# Designing a nanobody against a PFL domain-containing protein

Target, a PFL domain-containing protein: MIPDKLIDDLERIGVYVIDVFDDYVEVSAESNEHLEYYPPFQNDPYVSRELQDLMDDYDCYLEWYNAGIAHITLDY

Starting nanobody, numbered sequentially along its chain: QVQLQESGGGLVQPGGSLRLSCAASGLIEDASWMSWYRQAPGKERELVATTRGLINITQYADSVKGRFTISRDNAKNTVSLQMNSLKPEDTAVYYCNLRRTRDYELVDYWGQGTQVTVSS

A model of the two together, with the target as the first chain:
């Protein structure tokens, strides 16, 4: 069950929440500074330190659906 | 459509300084990456410096760290590269780049380049 506090914290740091499901949050990876599928300085997608720390606090991990959408999933 | 125009290149002695500027036509989104690349004769184009948005996430090539500084002015749609302690190895054409993801695909815009020559 996705905690309401996680949703609040994502929105506070500027991650746009598209939808909320039982076990994951769907977020936009476009037009935010925490996510970039095509960073110029590396081949792997970029996740900001702030977002990574937030996800670590909630025991979540991120999966890319495509270059514009990511899922933040509970890690049980 | 976005158009990029570089300026500020030229001939400079080793140890000197130059400041490159890049003006963009149109509004640049905060999430877009603005970058400087360079290409020396016979070498591949390489990333020199990049910056993103208001969080001011920056990365530099190892060869320029401590000597070059990228800065971005979103209100004026410009990105600049302050180049200090220039070396002959910095001789190259410098290109401004804007990168964004649109409709789930990579979009790159390039300027035409400005020549920087570091020579005695």
């Amino acid at each position: 069950m996705i905690p309401d506090k996680l949703i609040d914290d994502l929105e506070r740091i500027g991650v746009y929440v598209i939808d909320v499901f039982d076990d994951y949050v769907e977020v936009s990876a476009e037009s935010n500074e925490h996510l970039e599928y095509y960073p110029p300085f590396q081949n792997d997608p970029y996740v900001s330190r702030e977002l990574q720390d937030l996800m670590d606090d909630y025991d979540c991990y991120l999966e890319w659906y495509n270059a514009g959408i990511a899922h933040i999933t509970l890690d049980y | 459509q976005v158009q990029l125009q570089e300026s500020g290149g030229g001939l400079v002695q080793p140890g000197g300084s130059l400041r490159l500027s890049c003006a963009a036509s149109g509004l640049i989104e905060d999430a877009s990456w603005m970058s400087w690349y360079r290409q020396a004769p016979g070498k591949e184009r390489e990333l020199v410096a990049t910056t993103r948005g208001l969080i001011n996430i920056t990365q530099y090539a190892d060869s320029v760290k401590g000597r070059f500084t990228i800065s971005r002015d979103n209100a004026k749609n410009t990105v600049s590269l302050q180049m200090n302690s220039l070396k002959p190895e910095d001789t190259a054409v410098y290109y401004c780049n804007l990168r964004r993801t649109r409709d789930y695909e990579l979009v790159d815009y390039w300027g035409q380049g400005t020549q920087v020559t570091v020579s005695s």

All structures and binding effects described here are computed, and none has been measured.

## 1. D103V and Y104W

With the CDR3 edits D103V and Y104W, predicted binding worsens relative to the baseline, the best design so far. Originally, binder D103 only grazes target E30, while binder Y104 makes a backbone hydrogen bond to E30 and rests against target E30, N66 and G68. The mutant has no reliable modelled pose, so the cause is unclear, and both edits are dropped.

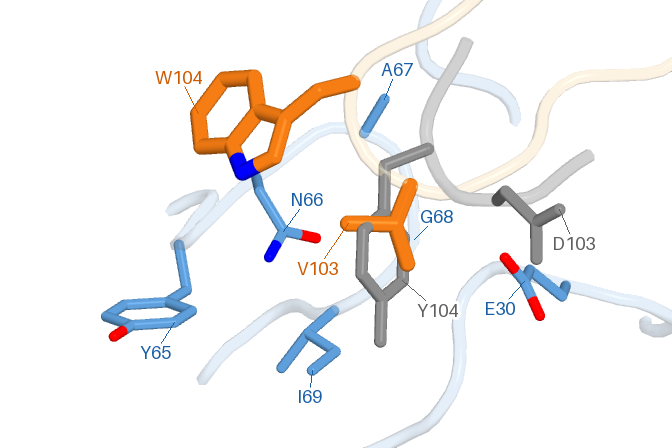
D103V and Y104W near target E30 and Y65 to I69, with old side chains gray, new ones orange and target residues blue. Throughout, dashed lines are the polar contacts of just the one model drawn; a bond that most other predictions lack is treated as absent in the text.

## 2. L106W

The L106W mutant is predicted to be a weaker binder than the baseline. Binder L106, in CDR3, lies against target Y38. Tryptophan may be too bulky here, although the mutant cannot be placed reliably enough to show this. Leucine stays.

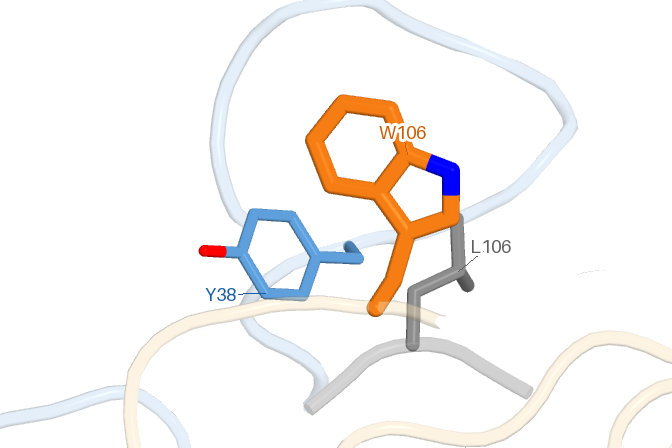
L106W beside target Y38.

## 3. Y104E

In the Y104E mutant, predicted recognition of the target is better. Glutamate keeps the backbone hydrogen bond to target E30 and the contacts with target N66 and G68. It gives up packing against E30, but adds a hydrogen bond to N66 and reaches target I69. Elsewhere, binder T50 gains contact with target F41. A flexible carboxylate can accept a hydrogen bond from an asparagine amide, which plausibly explains the gain. Y104E enters the baseline.

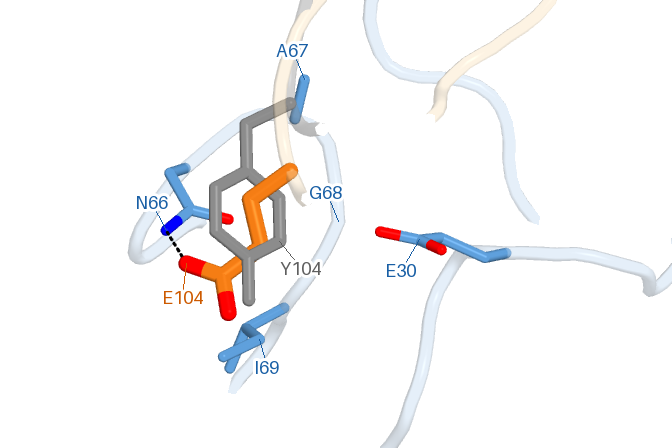
Y104E with target E30 and N66 to I69.

## 4. W33F and D103G

The computed binding call for W33F with D103G is a loss. Binder W33, in CDR1, hydrogen-bonds to target E36 and sits against target E36, P40 and F41. Phenylalanine lacks the indole NH donor, and glycine may loosen CDR3, but without a dependable pose these effects cannot be separated. Neither edit is kept.

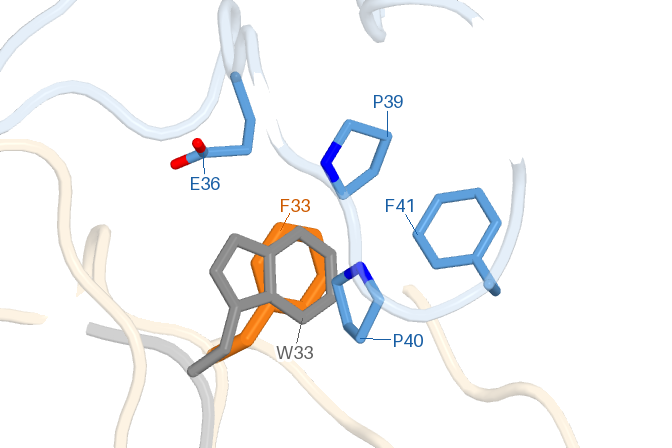
W33F with target E36, P39, P40 and F41.

## 5. R102A

The R102A mutant is predicted to bind about as tightly as the baseline. Arginine and alanine alike only brush target E30 from this CDR3 position, so the positive charge seems to contribute little despite the nearby acid. The baseline is unchanged.

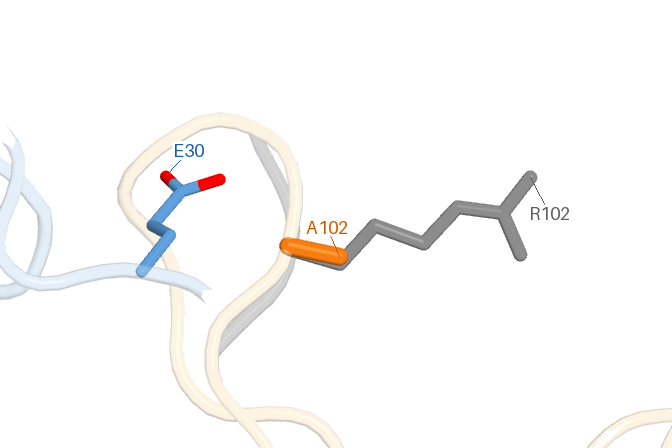
R102A near target E30.

## 6. Q59F and T101V

For Q59F with T101V, predicted binding is up. In CDR2, binder residue 59 contacts target F41 before and after, but now offers one aromatic ring to another. In CDR3, valine keeps threonine's contacts with target E30 and A67 while replacing a hydroxyl with a methyl group. Binder T50 loses its contact with F41. Better nonpolar packing is a reasonable explanation, though neither edit can be credited alone. Both are carried forward.

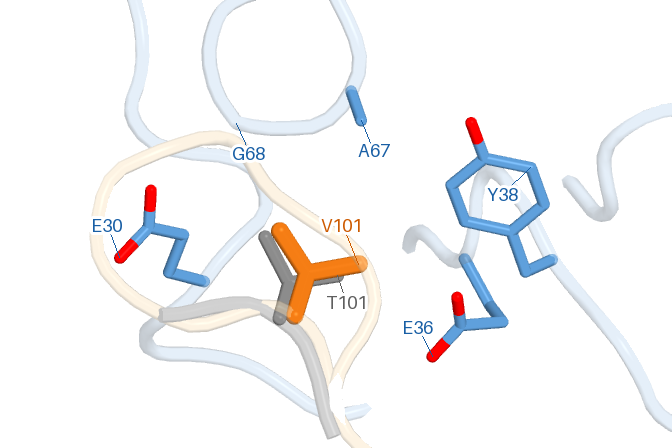
T101V with target E30, E36, Y38, A67 and G68.

## 7. G53I and D103E

With G53I and D103E, predicted binding worsens sharply. Binder G53, in CDR2, skims target E33, whereas isoleucine finds no steady partner. Binder residue 103 trades a backbone hydrogen bond to target E30 for backbone bonding with target A67 and G68.

Although binder I57 gains contact with target E33, binder R99 loses its packing against target Y38, and binder V101 and E104 lose their contact and backbone bond, respectively, with target E30. CDR3 appears to have shifted, and both edits are discarded.

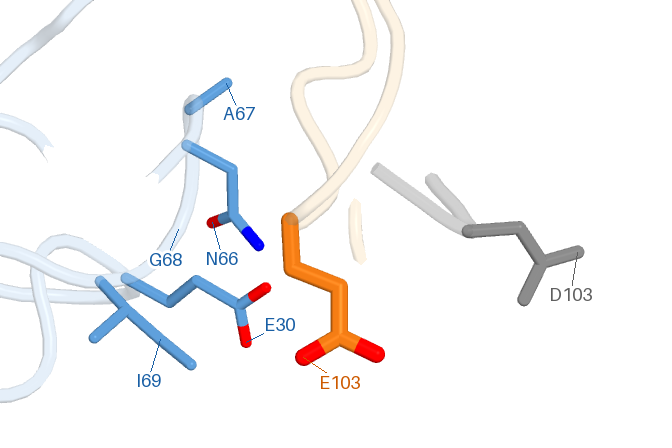
D103E with target E30 and N66 to I69, the old binder superimposed on the new pose.

## 8. S35M and E104D

The mutant carrying S35M and E104D is predicted to be a much weaker binder. Binder S35, in CDR1, sits at the fringe of target P40, where methionine might crowd its neighbours. Aspartate keeps the charge of binder E104 but is one carbon shorter and might not reach target N66. No trustworthy pose emerges to test either idea, and the baseline stands.

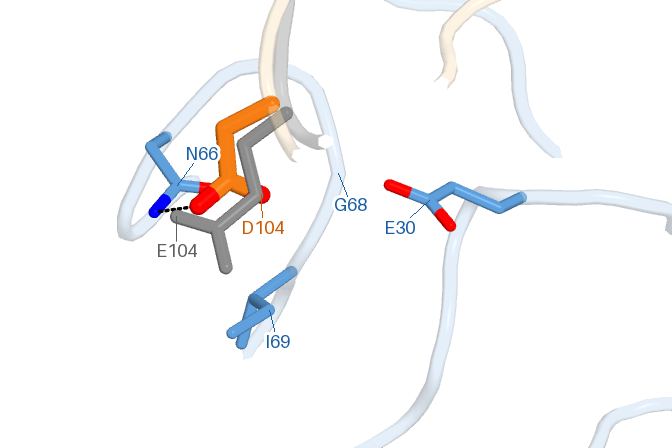
E104D with target E30, N66, G68 and I69.

## 9. D30K and F59W

With D30K and F59W, modelled recognition is poorer. Binder residue 30, in CDR1, remains only marginally in touch with target E33, so reversing its charge creates no salt bridge. Tryptophan at binder position 59 meets target F41, as phenylalanine does. The contacts do not explain the loss, and neither edit is retained.

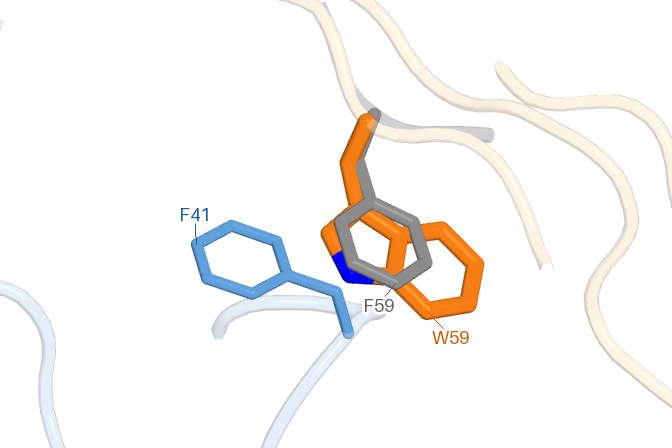
F59W beside target F41.

## 10. V101T and E104Y

The predicted call for V101T with E104Y is a loss. These edits restore two starting residues while leaving binder F59 in place. Valine's firm contacts with target E30 and A67 give way to glancing ones with target E30, E36, Y38 and A67. Tyrosine retains only the packing against target N66, losing both of glutamate's hydrogen bonds. This supports the value of binder V101 and E104 as a pair, and both stay.

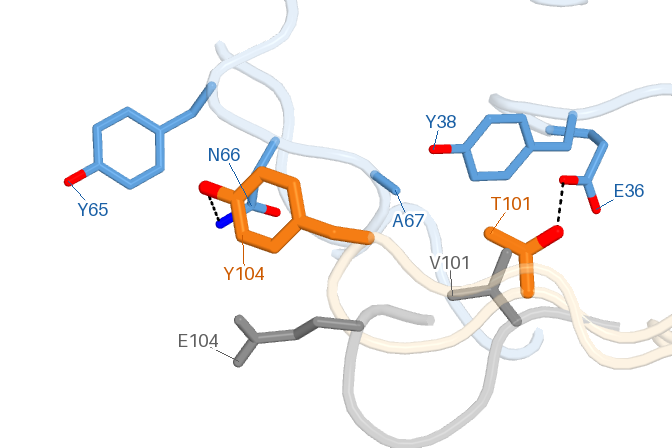
V101T and E104Y with target E36, Y38 and Y65 to A67, the old binder superimposed on the new pose.

## 11. T50M and R52M

The mutant with the CDR2 edits T50M and R52M is predicted to bind far less tightly. Binder T50 rests on target P40. Binder R52 hydrogen-bonds to the backbone of target N32 and L35, contacts target E33 and forms a salt bridge with target E36. Methionine adds bulk at the first position and removes the polar group at the second, but the pose is too uncertain to assign blame. Both edits are set aside.

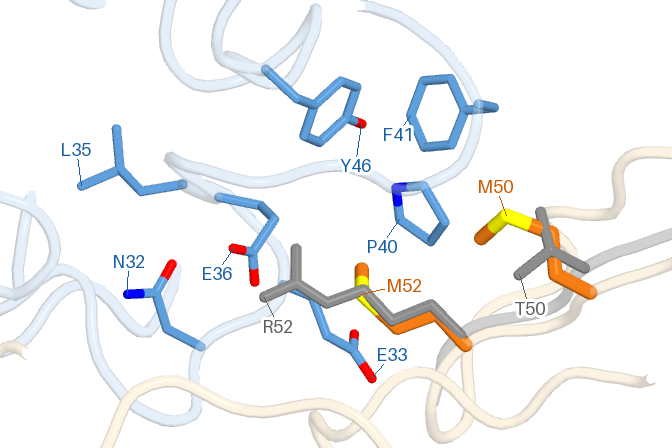
T50M and R52M with target N32, E33, L35, E36, P40, F41 and Y46.

## 12. F59I and R99I

For F59I with R99I, computed binding is down. Isoleucine at binder position 59 still meets target F41, though without a ring. Binder R99, in CDR3, lies along target Y38 and hydrogen-bonds to its backbone, whereas isoleucine contacts target P40 instead. Binder L54 gains contact with target S31. Losing the hold on Y38, the aromatic pairing or both could account for the result. The baseline stands.

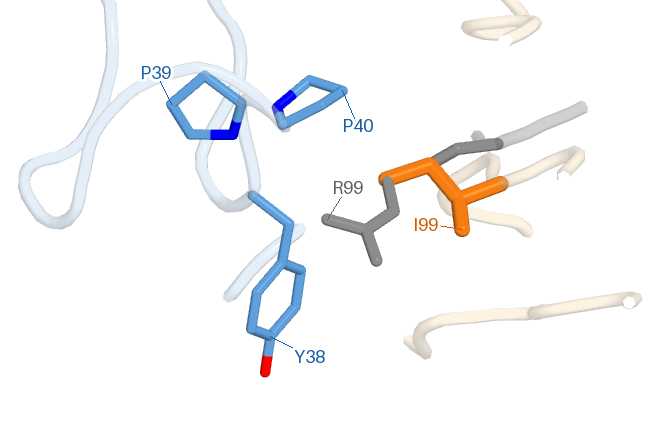
R99I with target Y38, P39 and P40.

## 13. W33I and I55N

With W33I and I55N, predicted binding worsens. Isoleucine at binder position 33 still touches target E36 and P40, but loses the hydrogen bond to E36 and the contact with target F41. In CDR2, binder residue 55 both contacts and hydrogen-bonds to target E33 before and after. The larger visible change is at position 33, though this pair does not isolate it. Neither edit is kept.

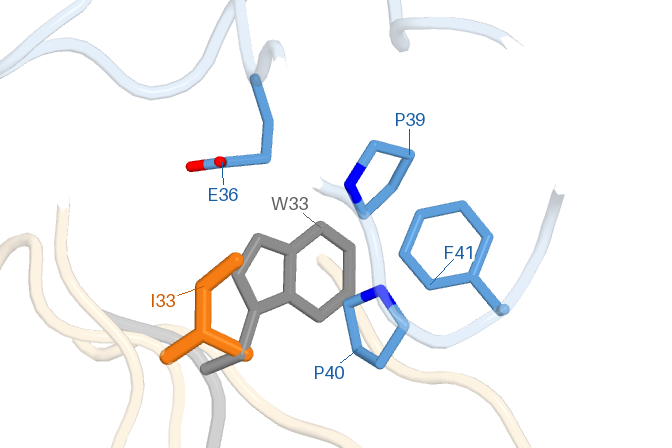
W33I with target E36, P39, P40 and F41.

## 14. R52H and R102A

The mutant carrying R52H and R102A is predicted to be a much stronger binder. Histidine gives up arginine's salt bridge and hydrogen bonds, and only grazes target N32 and E36. Meanwhile, binder W33 gains contact with target P39, and binder I57 with target F41. Binder residue 102 remains peripheral to target E30.

Because R102A alone is neutral on an earlier baseline, R52H is the likelier source of the gain. A compact ring may let neighbouring residues settle closer to the target than a long, charged side chain allows. Both edits join the baseline.

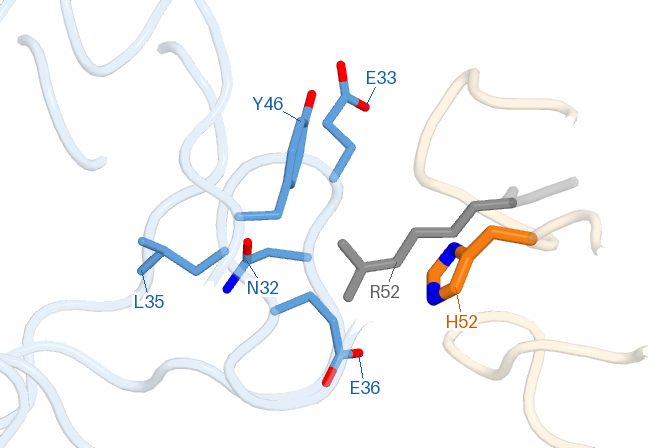
R52H with target N32, E33, L35, E36 and Y46.

## 15. A31R and L106I

With A31R and L106I, predicted recognition is far poorer. Binder A31, in CDR1, sits against target S31, whereas arginine contacts target E30 and hydrogen-bonds to the backbone of target A29 and E30. Isoleucine at binder position 106 still meets target Y38. However, binder L54 loses contact with target N32 and E33, and binder R99 no longer lies against Y38. The new bonds apparently fail to repay the lost packing, and both edits are dropped.

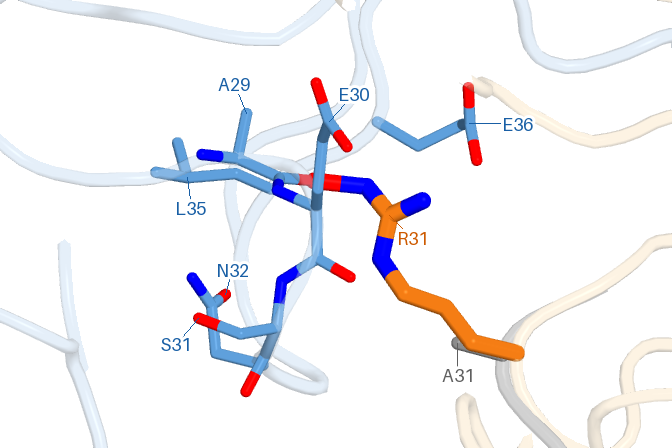
A31R with target A29 to N32, L35 and E36.

## 16. L106F

The computed call for L106F is a large loss. Phenylalanine contacts target Y38, as leucine does, but binder E104 loses contact with target G68. Together with the L106W result, this suggests that an aromatic ring fits poorly here and may displace CDR3, although one lost contact hardly explains so large an effect. Leucine stays.

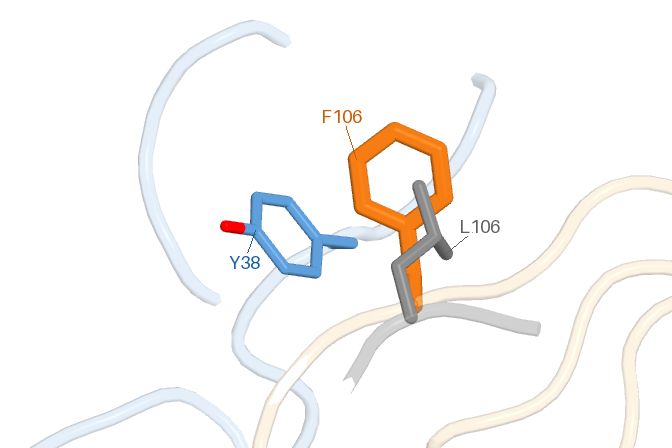
L106F beside target Y38.

## 17. I57S

The I57S mutant is predicted to bind less tightly than the baseline. Binder I57, in CDR2, spans target F41 and Y46, while serine only brushes F41. A small polar side chain probably covers too little of these two rings, and isoleucine is retained.

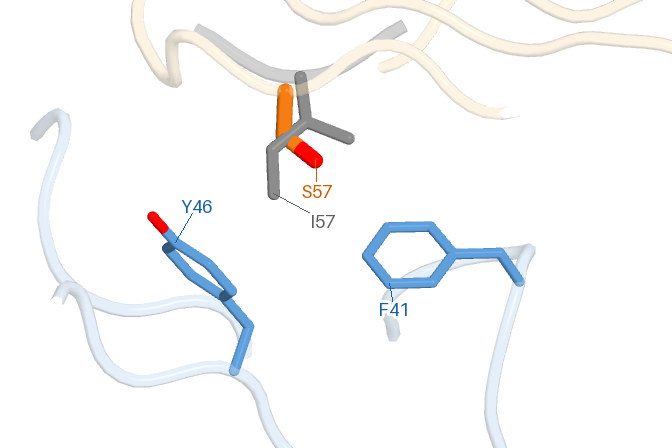
I57S with target F41 and Y46.

## 18. H52K

For H52K, predicted binding is sharply down. Where histidine makes only light contact, lysine restores a salt bridge with target E36 and a hydrogen bond to the backbone of target N32. Yet binder L54 loses contact with target N32 and E33, and binder I55 with target Y46. As with arginine, a long cation seems to make its bonds at the expense of the surrounding packing. Histidine stays.

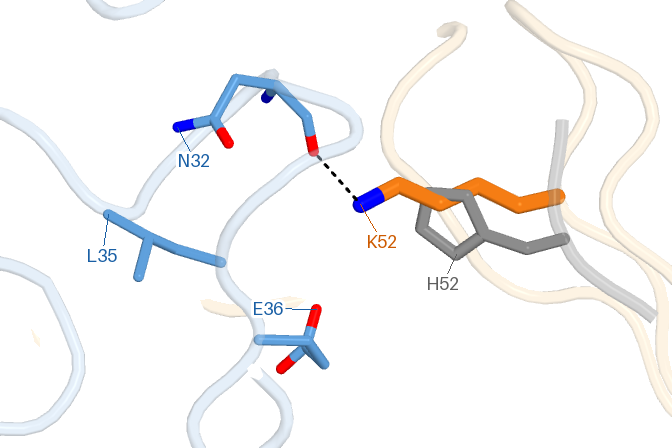
H52K with target N32, L35 and E36.

## 19. W33F

With W33F alone, predicted binding worsens. Phenylalanine preserves the contacts with target E36, P39, P40 and F41, and binder T50 gains contact with F41, but the hydrogen bond to E36 disappears. This points to the indole NH as a useful donor, consistent with the earlier mutants at this position. Tryptophan is retained.

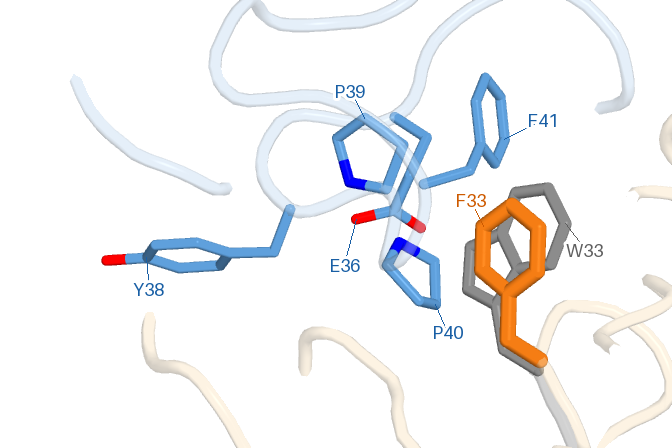
W33F with target E36 and Y38 to F41.

## What the target wants from a binder

The best design carries R52H, Q59F, T101V, R102A and Y104E. It is predicted to bind far better than the starting nanobody, with a confidently modelled interface.

Final nanobody: QVQLQESGGGLVQPGGSLRLSCAASGLIEDASWMSWYRQAPGKERELVATTHGLINITFYADSVKGRFTISRDNAKNTVSLQMNSLKPEDTAVYYCNLRRVADEELVDYWGQGTQVTVSS

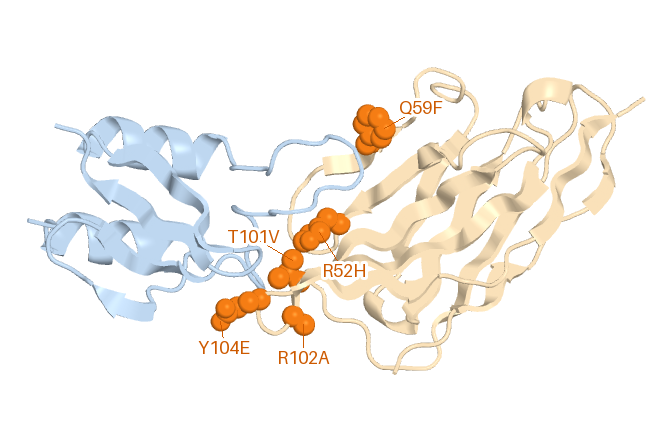
The final complex, with the target pale blue, the binder pale orange and side chains that differ from the start as orange spheres.

The predictions favor nonpolar cover for the target loop residues P39, P40, F41 and Y46, supplied by binder W33, L47, T50, I55, I57 and F59. Tryptophan suits position 33 because it can also hydrogen-bond to target E36, and position 57 favors hydrophobic bulk over serine. At binder position 52, compact histidine is preferred, apparently leaving binder L54 and I55 free to settle around target N32 and E33.

In CDR3, the predictions favor glutamate at 104 for bonding to target N66, alongside valine at 101 against target E30 and A67. Target Y38 is best served, among the residues tried, by binder R99 and L106.

The predictions argue against aromatic rings at binder position 106 and long cations at 52, and more tentatively against enlarging positions 31, 35, 50 and 53, which are tested only in paired edits. Although this target is acidic, a salt bridge appears to be a poor trade when it costs the packing around it.